# Substitutions in a minibinder against ubiquitin ligase sinat5

Our target is the bacterial ubiquitin ligase sinat5, possibly a single domain of it: MSHLHCPACQGELDSRSRETTCSQCQARFQIRALCPTCRQELERLKACGAVDYFCNHCNSLVSKRAVVFEVSPLAGN

Our starting minibinder is: SMREKIVNLLPSKRVKRRLRRFLREVERKEKFDEKIFEKLKKFLKDNPEVTSRKNAFSLLIKFFYKKDKSARYIELYHEYQQ

The predicted pose of the binder on its target:
Amino acid sequence: MSHLHCPACQGELDSRSRETTCSQCQARFQIRALCPTCRQELERLKACGAVDYFCNHCNSLVSKRAVVFEVSPLAGN
Amino acid sequence: SMREKIVNLLPSKRVKRRLRRFLREVERKEKFDEKIFEKLKKFLKDNPEVTSRKNAFSLLIKFFYKKDKSARYIELYHEYQQ
Repeated sequence: MSHLHCPACQGELDSRSRETTCSQCQARFQIRALCPTCRQELERLKACGAVDYFCNHCNSLVSKRAVVFEVSPLAGN
Repeated sequence: SMREKIVNLLPSKRVKRRLRRFLREVERKEKFDEKIFEKLKKFLKDNPEVTSRKNAFSLLIKFFYKKDKSARYIELYHEYQQ
């Protein structure tokens, strides 16, 4: 259950970046990755196309499966 | 410093001293090679207190990741979670 969908057109969104463009409708979105425990925004740790999530409040790595993703529109849609 | 944050999460004076010395060596490196990763793996094996202290281990992994930007450190973390 880690797939995100564009709220406008239901196309899949790439959650690896904080900002993304829906490939289906070209709308732009911010994707906040939130810690399931403390709800603060997680730091994305990117390497070689992979992304892991770190909570700086809890000082722990968070499984992508457990991340709470929040999608919101960006200006310019 | 992040080094001292990690060290101060460990109860053993001996392990603290060993880790502080190791992390100071790591901080002086301008580039990372396989030898540094092998030293980390050996350090964790020799000092199991570090991996049993969840917050200290997670911060240590972040320390190396920030220096080297490699997925190998995250993978190492997950190996210990089994």

Every structure and binding effect we discuss comes from prediction rather than measurement.

Trial 1. We begin with Ser70Asn, at a binder loop residue that only grazes the target's Ala47. Grafting it onto the starting design, our baseline, leaves the predicted grip on the target about the same. Asparagine is just as peripheral, so there seems little to gain or lose. The baseline stays.

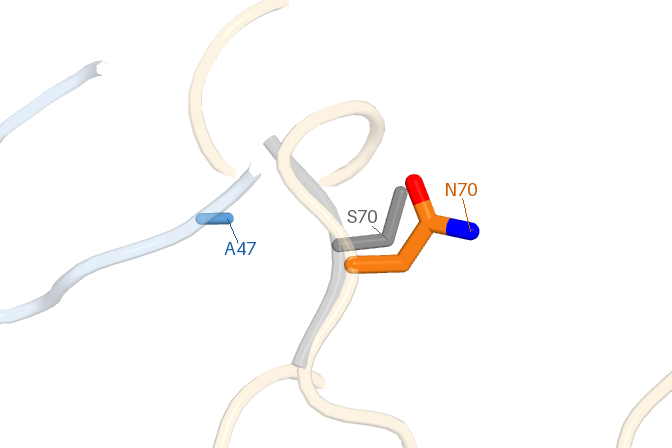
Ser70Asn beside the target's Ala47, with the old side chain gray, the new one orange and target residues blue. Only one of the repeated predictions is pictured each time, with dashes for its possible hydrogen bonds; a bond that most other predictions lack is treated as absent in the text.

Trial 2. Next come Tyr65Met and Ile74Asn. In the binder's fifth helix, Tyr65 lies against the target's Leu45 and Lys46 and hydrogen-bonds to the Lys46 backbone. In the sixth, Ile74 meets the target's Asp52 and Leu61. Introducing both roughly preserves predicted affinity. Methionine touches Leu45 and Asp52, while asparagine leaves Leu61 and hydrogen-bonds to Asp52. The new contacts may offset those lost, and we keep the baseline.

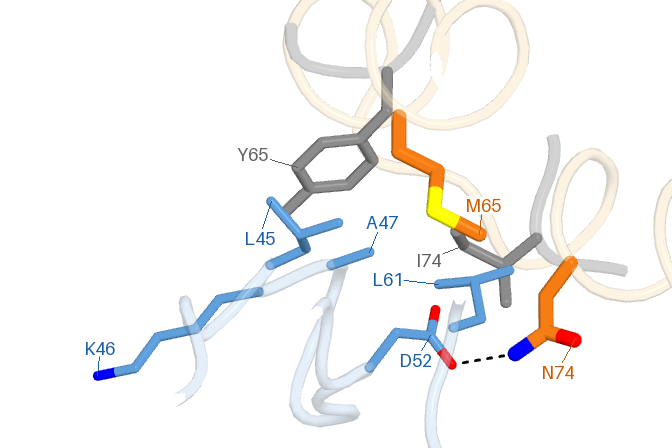
Tyr65Met and Ile74Asn with the target's Leu45, Lys46, Ala47, Asp52 and Leu61.

Trial 3. Leu40Phe, in the binder's third helix, is paired with Arg53Lys, in a loop. Neither original residue has lasting contact with the target. Introducing them is expected to leave binding intact. The replacements also stay clear of the interface, which probably explains it, although the binder's Tyr65 stops resting against the target's Lys46. Neither is kept.

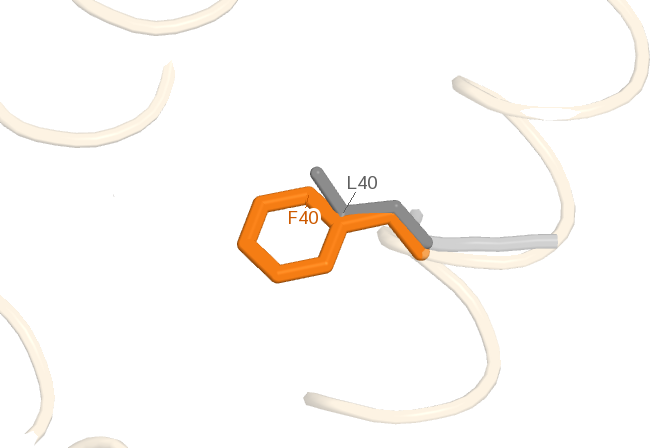
Leu40Phe, with no target residue near enough to draw.

Trial 4. Now take Lys62Phe with Ala71Trp. The binder's Lys62, in the fifth helix, forms a salt bridge with the target's Glu43, leans on Phe54 and hydrogen-bonds to Asn56. Its Ala71, in the sixth, brushes the target's Ala47. Grafting this pair onto the baseline loosens its modelled grip. The binder cannot be placed reliably, so we have no new contacts to read. Lost polar bonds or tryptophan's bulk could be responsible. We drop both.

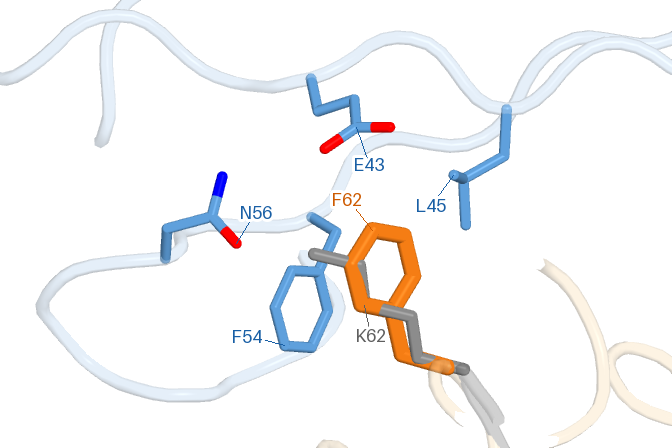
Lys62Phe with the target's Glu43, Leu45, Phe54 and Asn56.

Trial 5. Tyr77Val changes a sixth-helix residue that rests against the target's Leu61. Introducing it into the binder lowers predicted affinity, and the binding arrangement becomes uncertain. Valine may be too short to cover that leucine, and its branched shape is less suited to a helix. Tyr77 stays.

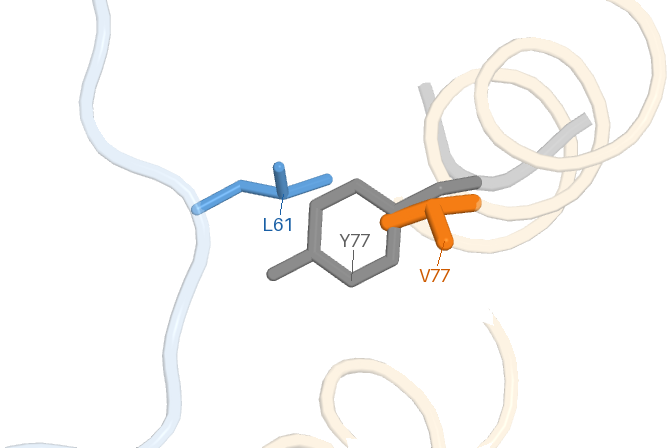
Tyr77Val next to the target's Leu61.

Trial 6. Here Tyr65Ile comes with Lys66Asp. The binder's Tyr65 covers the target's Leu45 and Lys46, while Lys66 makes a salt bridge to the target's Glu43. Introducing both should, by prediction, leave binding much as it is. Isoleucine holds only Leu45, aspartate puts a negative charge beside Glu43, and the binder's Lys62 loses its hydrogen bond. The binder's Ile61 does reach the target's Leu61, but the contacts hardly explain such tolerance. The baseline stands.

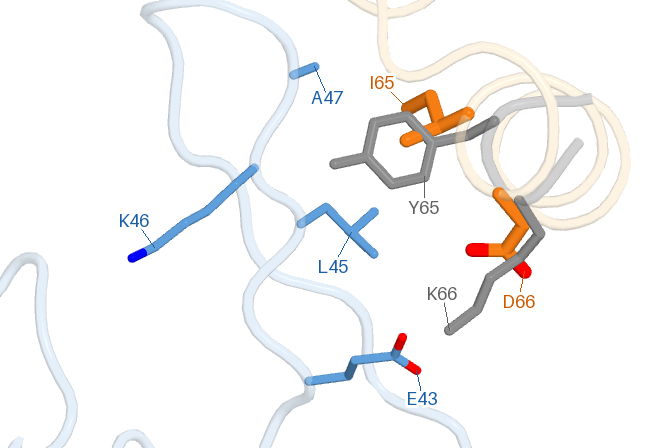
Tyr65Ile and Lys66Asp with the target's Glu43, Leu45, Lys46 and Ala47.

Trial 7. His78Phe alters a sixth-helix residue that just skims the target's Asp52. Grafting it onto the baseline greatly improves the predicted grip. Phenylalanine settles against the target's Ser63. Meanwhile the binder's Ser58 hydrogen-bonds to the backbone of the target's Leu61, and the binder's Ile61 meets that same leucine. A nonpolar ring apparently seats this whole region better. This becomes our baseline.

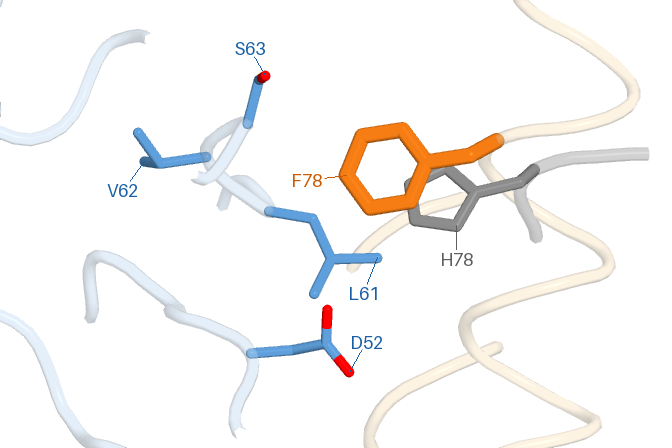
His78Phe with the target's Asp52, Leu61, Val62 and Ser63.

Trial 8. We combine Lys62Phe with Tyr65Trp, replacing the binder residues that engage the target's Glu43, Phe54 and Asn56, and its Leu45 and Lys46, respectively. Introducing the pair lowers computed affinity. Phenylalanine lies against Glu43, Leu45 and Phe54, and tryptophan still covers Leu45 and Lys46, but the original side chains' salt bridge and hydrogen bonds are gone. Packing may not repay that loss, though we cannot separate the substitutions. Both are set aside.

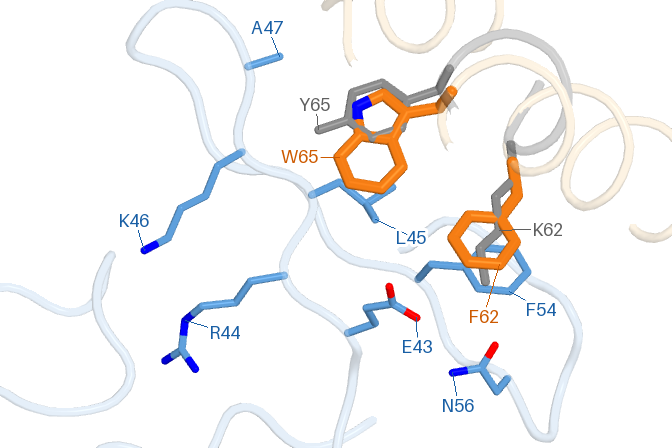
Lys62Phe and Tyr65Trp among target residues including Glu43, Leu45, Lys46, Phe54 and Asn56.

Trial 9. Consider Ser58Ala with Lys69Met. The binder's Ser58, in the fifth helix, touches the target's Ser60 and bonds to the Leu61 backbone. Its loop residue Lys69 grazes the target's Ala47. Introducing these is expected to lower binding. Alanine contacts the target's Phe54 and Ser60 but has no hydroxyl for the backbone bond, and methionine remains marginal. That missing bond is a plausible cause, even though the binder's Tyr65 gains backbone bonds to the target's Leu45 and Ala47, and its Asn55 meets the target's Asn59. We keep neither.

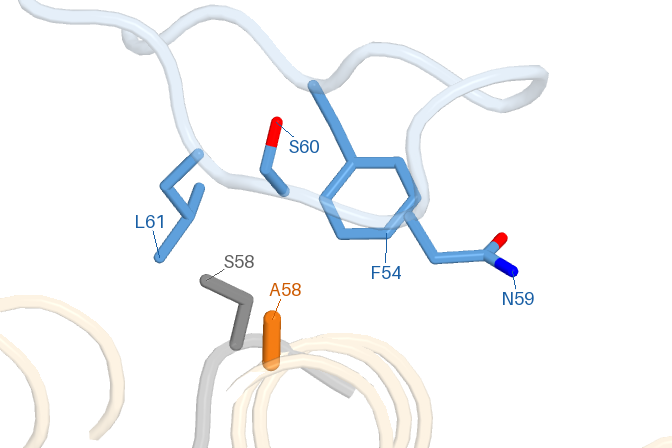
Ser58Ala with the target's Phe54, Asn59, Ser60 and Leu61.

Trial 10. Tyr65Phe removes the hydroxyl from the binder ring that covers the target's Leu45 and Lys46, where tyrosine also bonds to the backbone. Grafting it onto the baseline improves the modelled grip. The hydrogen bond goes, but the ring now reaches the target's Ala47 too. Close nonpolar packing seems to be worth more here than that bond. We carry Phe65 forward.

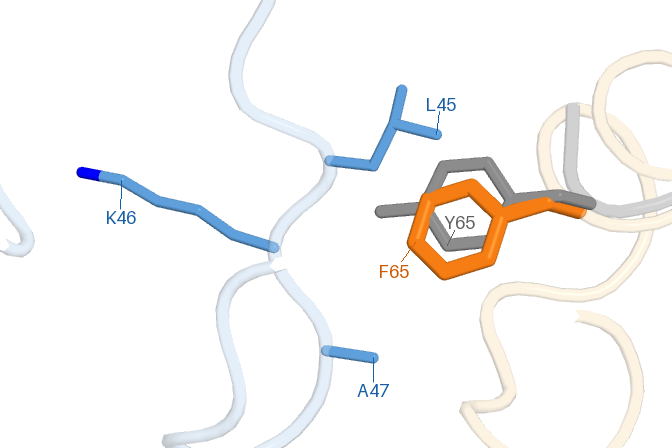
Tyr65Phe with the target's Leu45, Lys46 and Ala47.

Trial 11. Ile61Leu reshapes the binder's fifth-helix residue that touches the target's Leu61. Introducing it lowers predicted affinity. The new leucine makes no persistent contact, and the binder's Ile74 shifts from the target's Leu45 to its Leu61. Isoleucine and leucine are equally large, so the position of the branch probably matters. We retain isoleucine.

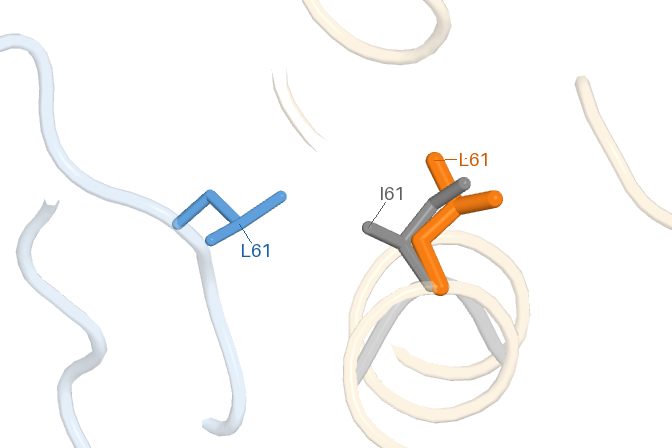
The binder's Ile61Leu beside the target's Leu61.

Trial 12. Leu9Ile, in the binder's first helix and without regular target contact, accompanies Ser70Asn, at the fringe near the target's Ala47. Introducing them is predicted to raise binding. Neither gains a contact itself, but the binder's Ile74 adds the target's Leu61, and Phe78 adds the target's Val62. The effect may be an indirect adjustment of the helices. Ser70Asn was neutral alone, but on an earlier baseline, so we cannot assign the credit. Both join the baseline.

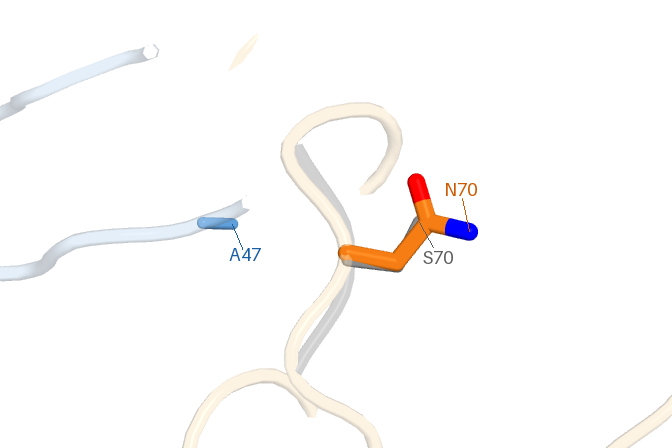
Ser70Asn near the target's Ala47.

Trial 13. Phe65Ile replaces the binder ring spanning the target's Leu45, Lys46 and Ala47. Grafting it onto the baseline sharply loosens the computed grip. Isoleucine reaches only Leu45. The binder's Lys62 also meets that leucine, but its Ile74 leaves it, Ser58 loses its backbone bond, and Phe78 parts from the target's Val62. Recall that isoleucine and methionine were tolerated here alongside other substitutions in the starting design. The ring's value therefore seems to depend on its surroundings. Phe65 stays.

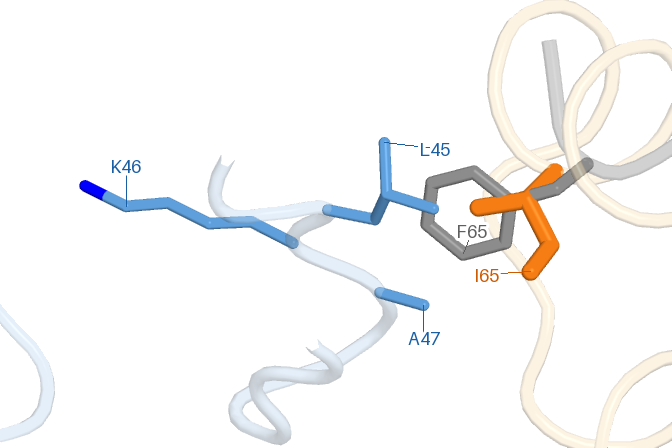
Phe65Ile with the target's Leu45, Lys46 and Ala47.

Trial 14. Now we pair Lys62Trp with Phe78Thr. The binder's Lys62 engages the target's Glu43, Phe54 and Asn56, and its Phe78 covers the target's Val62 and Ser63. Introducing both greatly lowers predicted affinity. Tryptophan hydrogen-bonds to Glu43 and spreads across the target's Leu45, Asp52, Tyr53, Phe54 and Leu61, while threonine falls out of contact. Neighboring contacts rearrange, and the binder's Ser58 loses its backbone bond. Broad contact apparently cannot make up for losing the salt bridge and the ring together. The baseline holds.

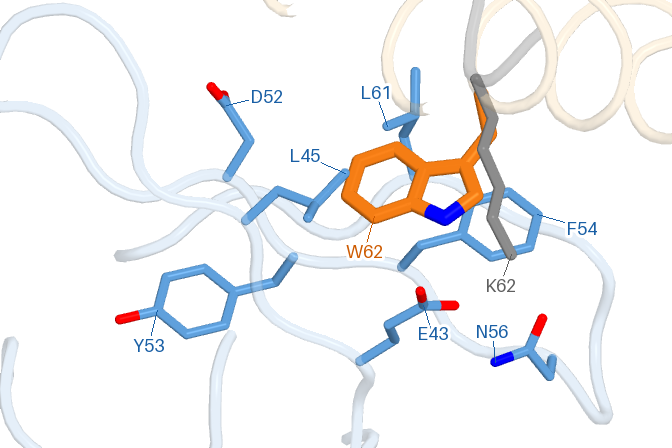
Lys62Trp with the target's Glu43, Leu45, Asp52, Tyr53, Phe54, Asn56 and Leu61.

Trial 15. Ser58Val comes with Asn70Leu. The binder's Ser58 sits against the target's Ser60 and bonds to the Leu61 backbone, while its Asn70 brushes the target's Ala47. Introducing the pair is expected to lower binding steeply, and no dependable model of the complex emerges. Valine, like alanine, lacks the hydroxyl and might also crowd the site, though the leucine could share the blame. We discard both.

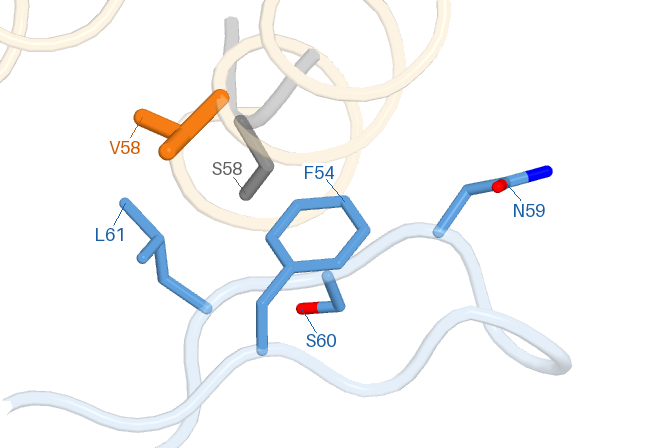
Ser58Val, laid onto the earlier design's pose, with the target's Phe54, Asn59, Ser60 and Leu61.

Trial 16. Phe78Lys puts a positive charge where the binder's ring meets the target's Val62 and Ser63. Grafting it onto the baseline loosens the predicted grip. Lysine finds a salt bridge with the target's Asp52, yet the binder's Ser58 and Ile61 release the target's Leu61, and Ile74 leaves the target's Leu45. As the histidine and threonine versions also suggest, a polar side chain seems to support this region less well. Phe78 remains.

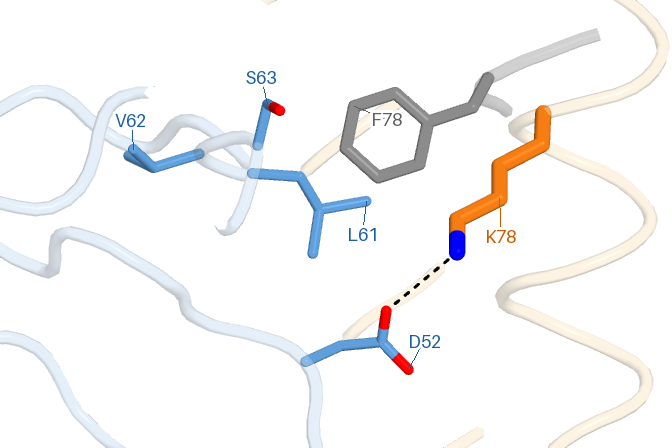
Phe78Lys with the target's Asp52, Leu61, Val62 and Ser63.

Trial 17. Leu59Thr changes a fifth-helix residue nestled against the target's Phe54 and Asn59. Introducing it into the binder lowers modelled affinity by a wide margin. Threonine scarcely reaches either partner, and the binder's Phe78 slips off the target's Val62. A short, polar side chain probably leaves the Phe54 ring poorly covered. We keep leucine.

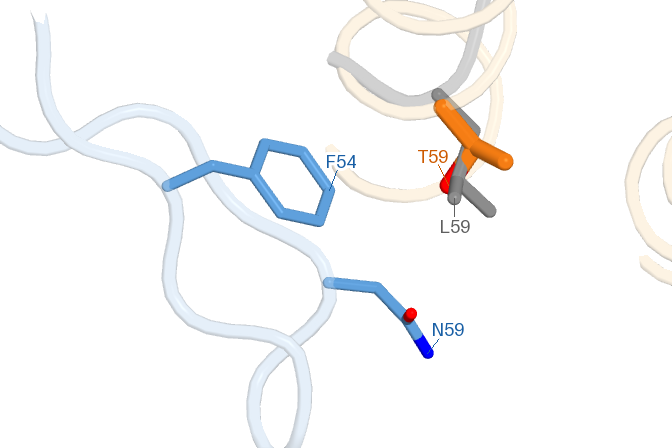
The binder's Leu59Thr with the target's Phe54 and Asn59.

Trial 18. Phe65Ala and Lys66Arg replace the binder's ring over the target's Leu45, Lys46 and Ala47, and its neighboring salt-bridge partner for the target's Glu43. Introducing them is predicted to lower binding severely, and the binder's placement is unresolved. Arginine preserves the charge whereas alanine removes most of the packing surface, so alanine is the likelier cause, although this pair cannot prove it. Neither is adopted.

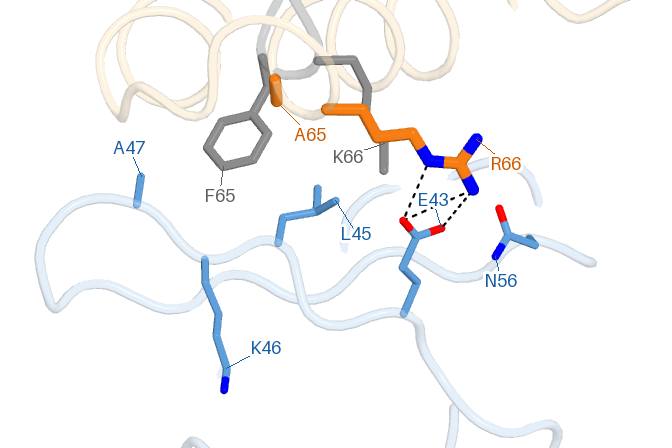
Phe65Ala and Lys66Arg with the target's Glu43, Leu45, Lys46, Ala47 and Asn56.

The best design overall comes from trial 12 and carries Leu9Ile, Tyr65Phe, Ser70Asn and His78Phe. Its interface is modelled with confidence, and it is predicted to bind far better than the starting design.

Its sequence is: SMREKIVNILPSKRVKRRLRRFLREVERKEKFDEKIFEKLKKFLKDNPEVTSRKNAFSLLIKFFFKKDKNARYIELYFEYQQ

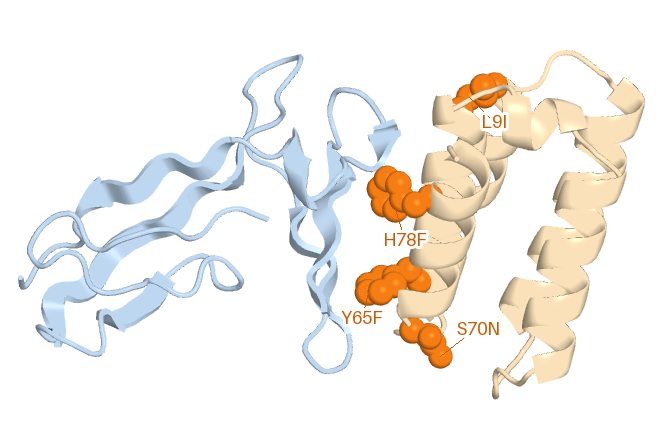
The final complex, with the target pale blue, the binder pale orange and side chains that differ from the start as orange spheres.

So what does this target want? The predictions favor nonpolar side chains from the binder's fifth and sixth helices, laid over the target's strands and an adjoining loop. They favor phenylalanine at binder position 65, over the target's Leu45 to Ala47, and at 78, over its Val62 and Ser63. The binder's Leu59 covers the target's Phe54, while Ile61, Ile74 and Tyr77 gather around the target's Leu61.

Among polar residues, the predictions favor keeping the binder's Lys62 for the target's Glu43 and Asn56, and Ser58 for the target's Leu61 backbone, though both were only replaced alongside other residues. The binder's Lys66 also pairs with Glu43 but may be less essential. Its Lys5 and Asn55 add untested hydrogen bonds to the target's Asn59 and Cys58 backbone.

The predictions argue against shrinking binder positions 59 and 77, removing the ring at 65 in the final design, switching to leucine at 61, or putting a polar side chain at 78. Aromatic replacements at 62 also fare poorly in every pairing tried. Above all, they favor side chains that preserve their neighbors' contacts, since a new salt bridge or a broader footprint can still accompany weaker predicted binding.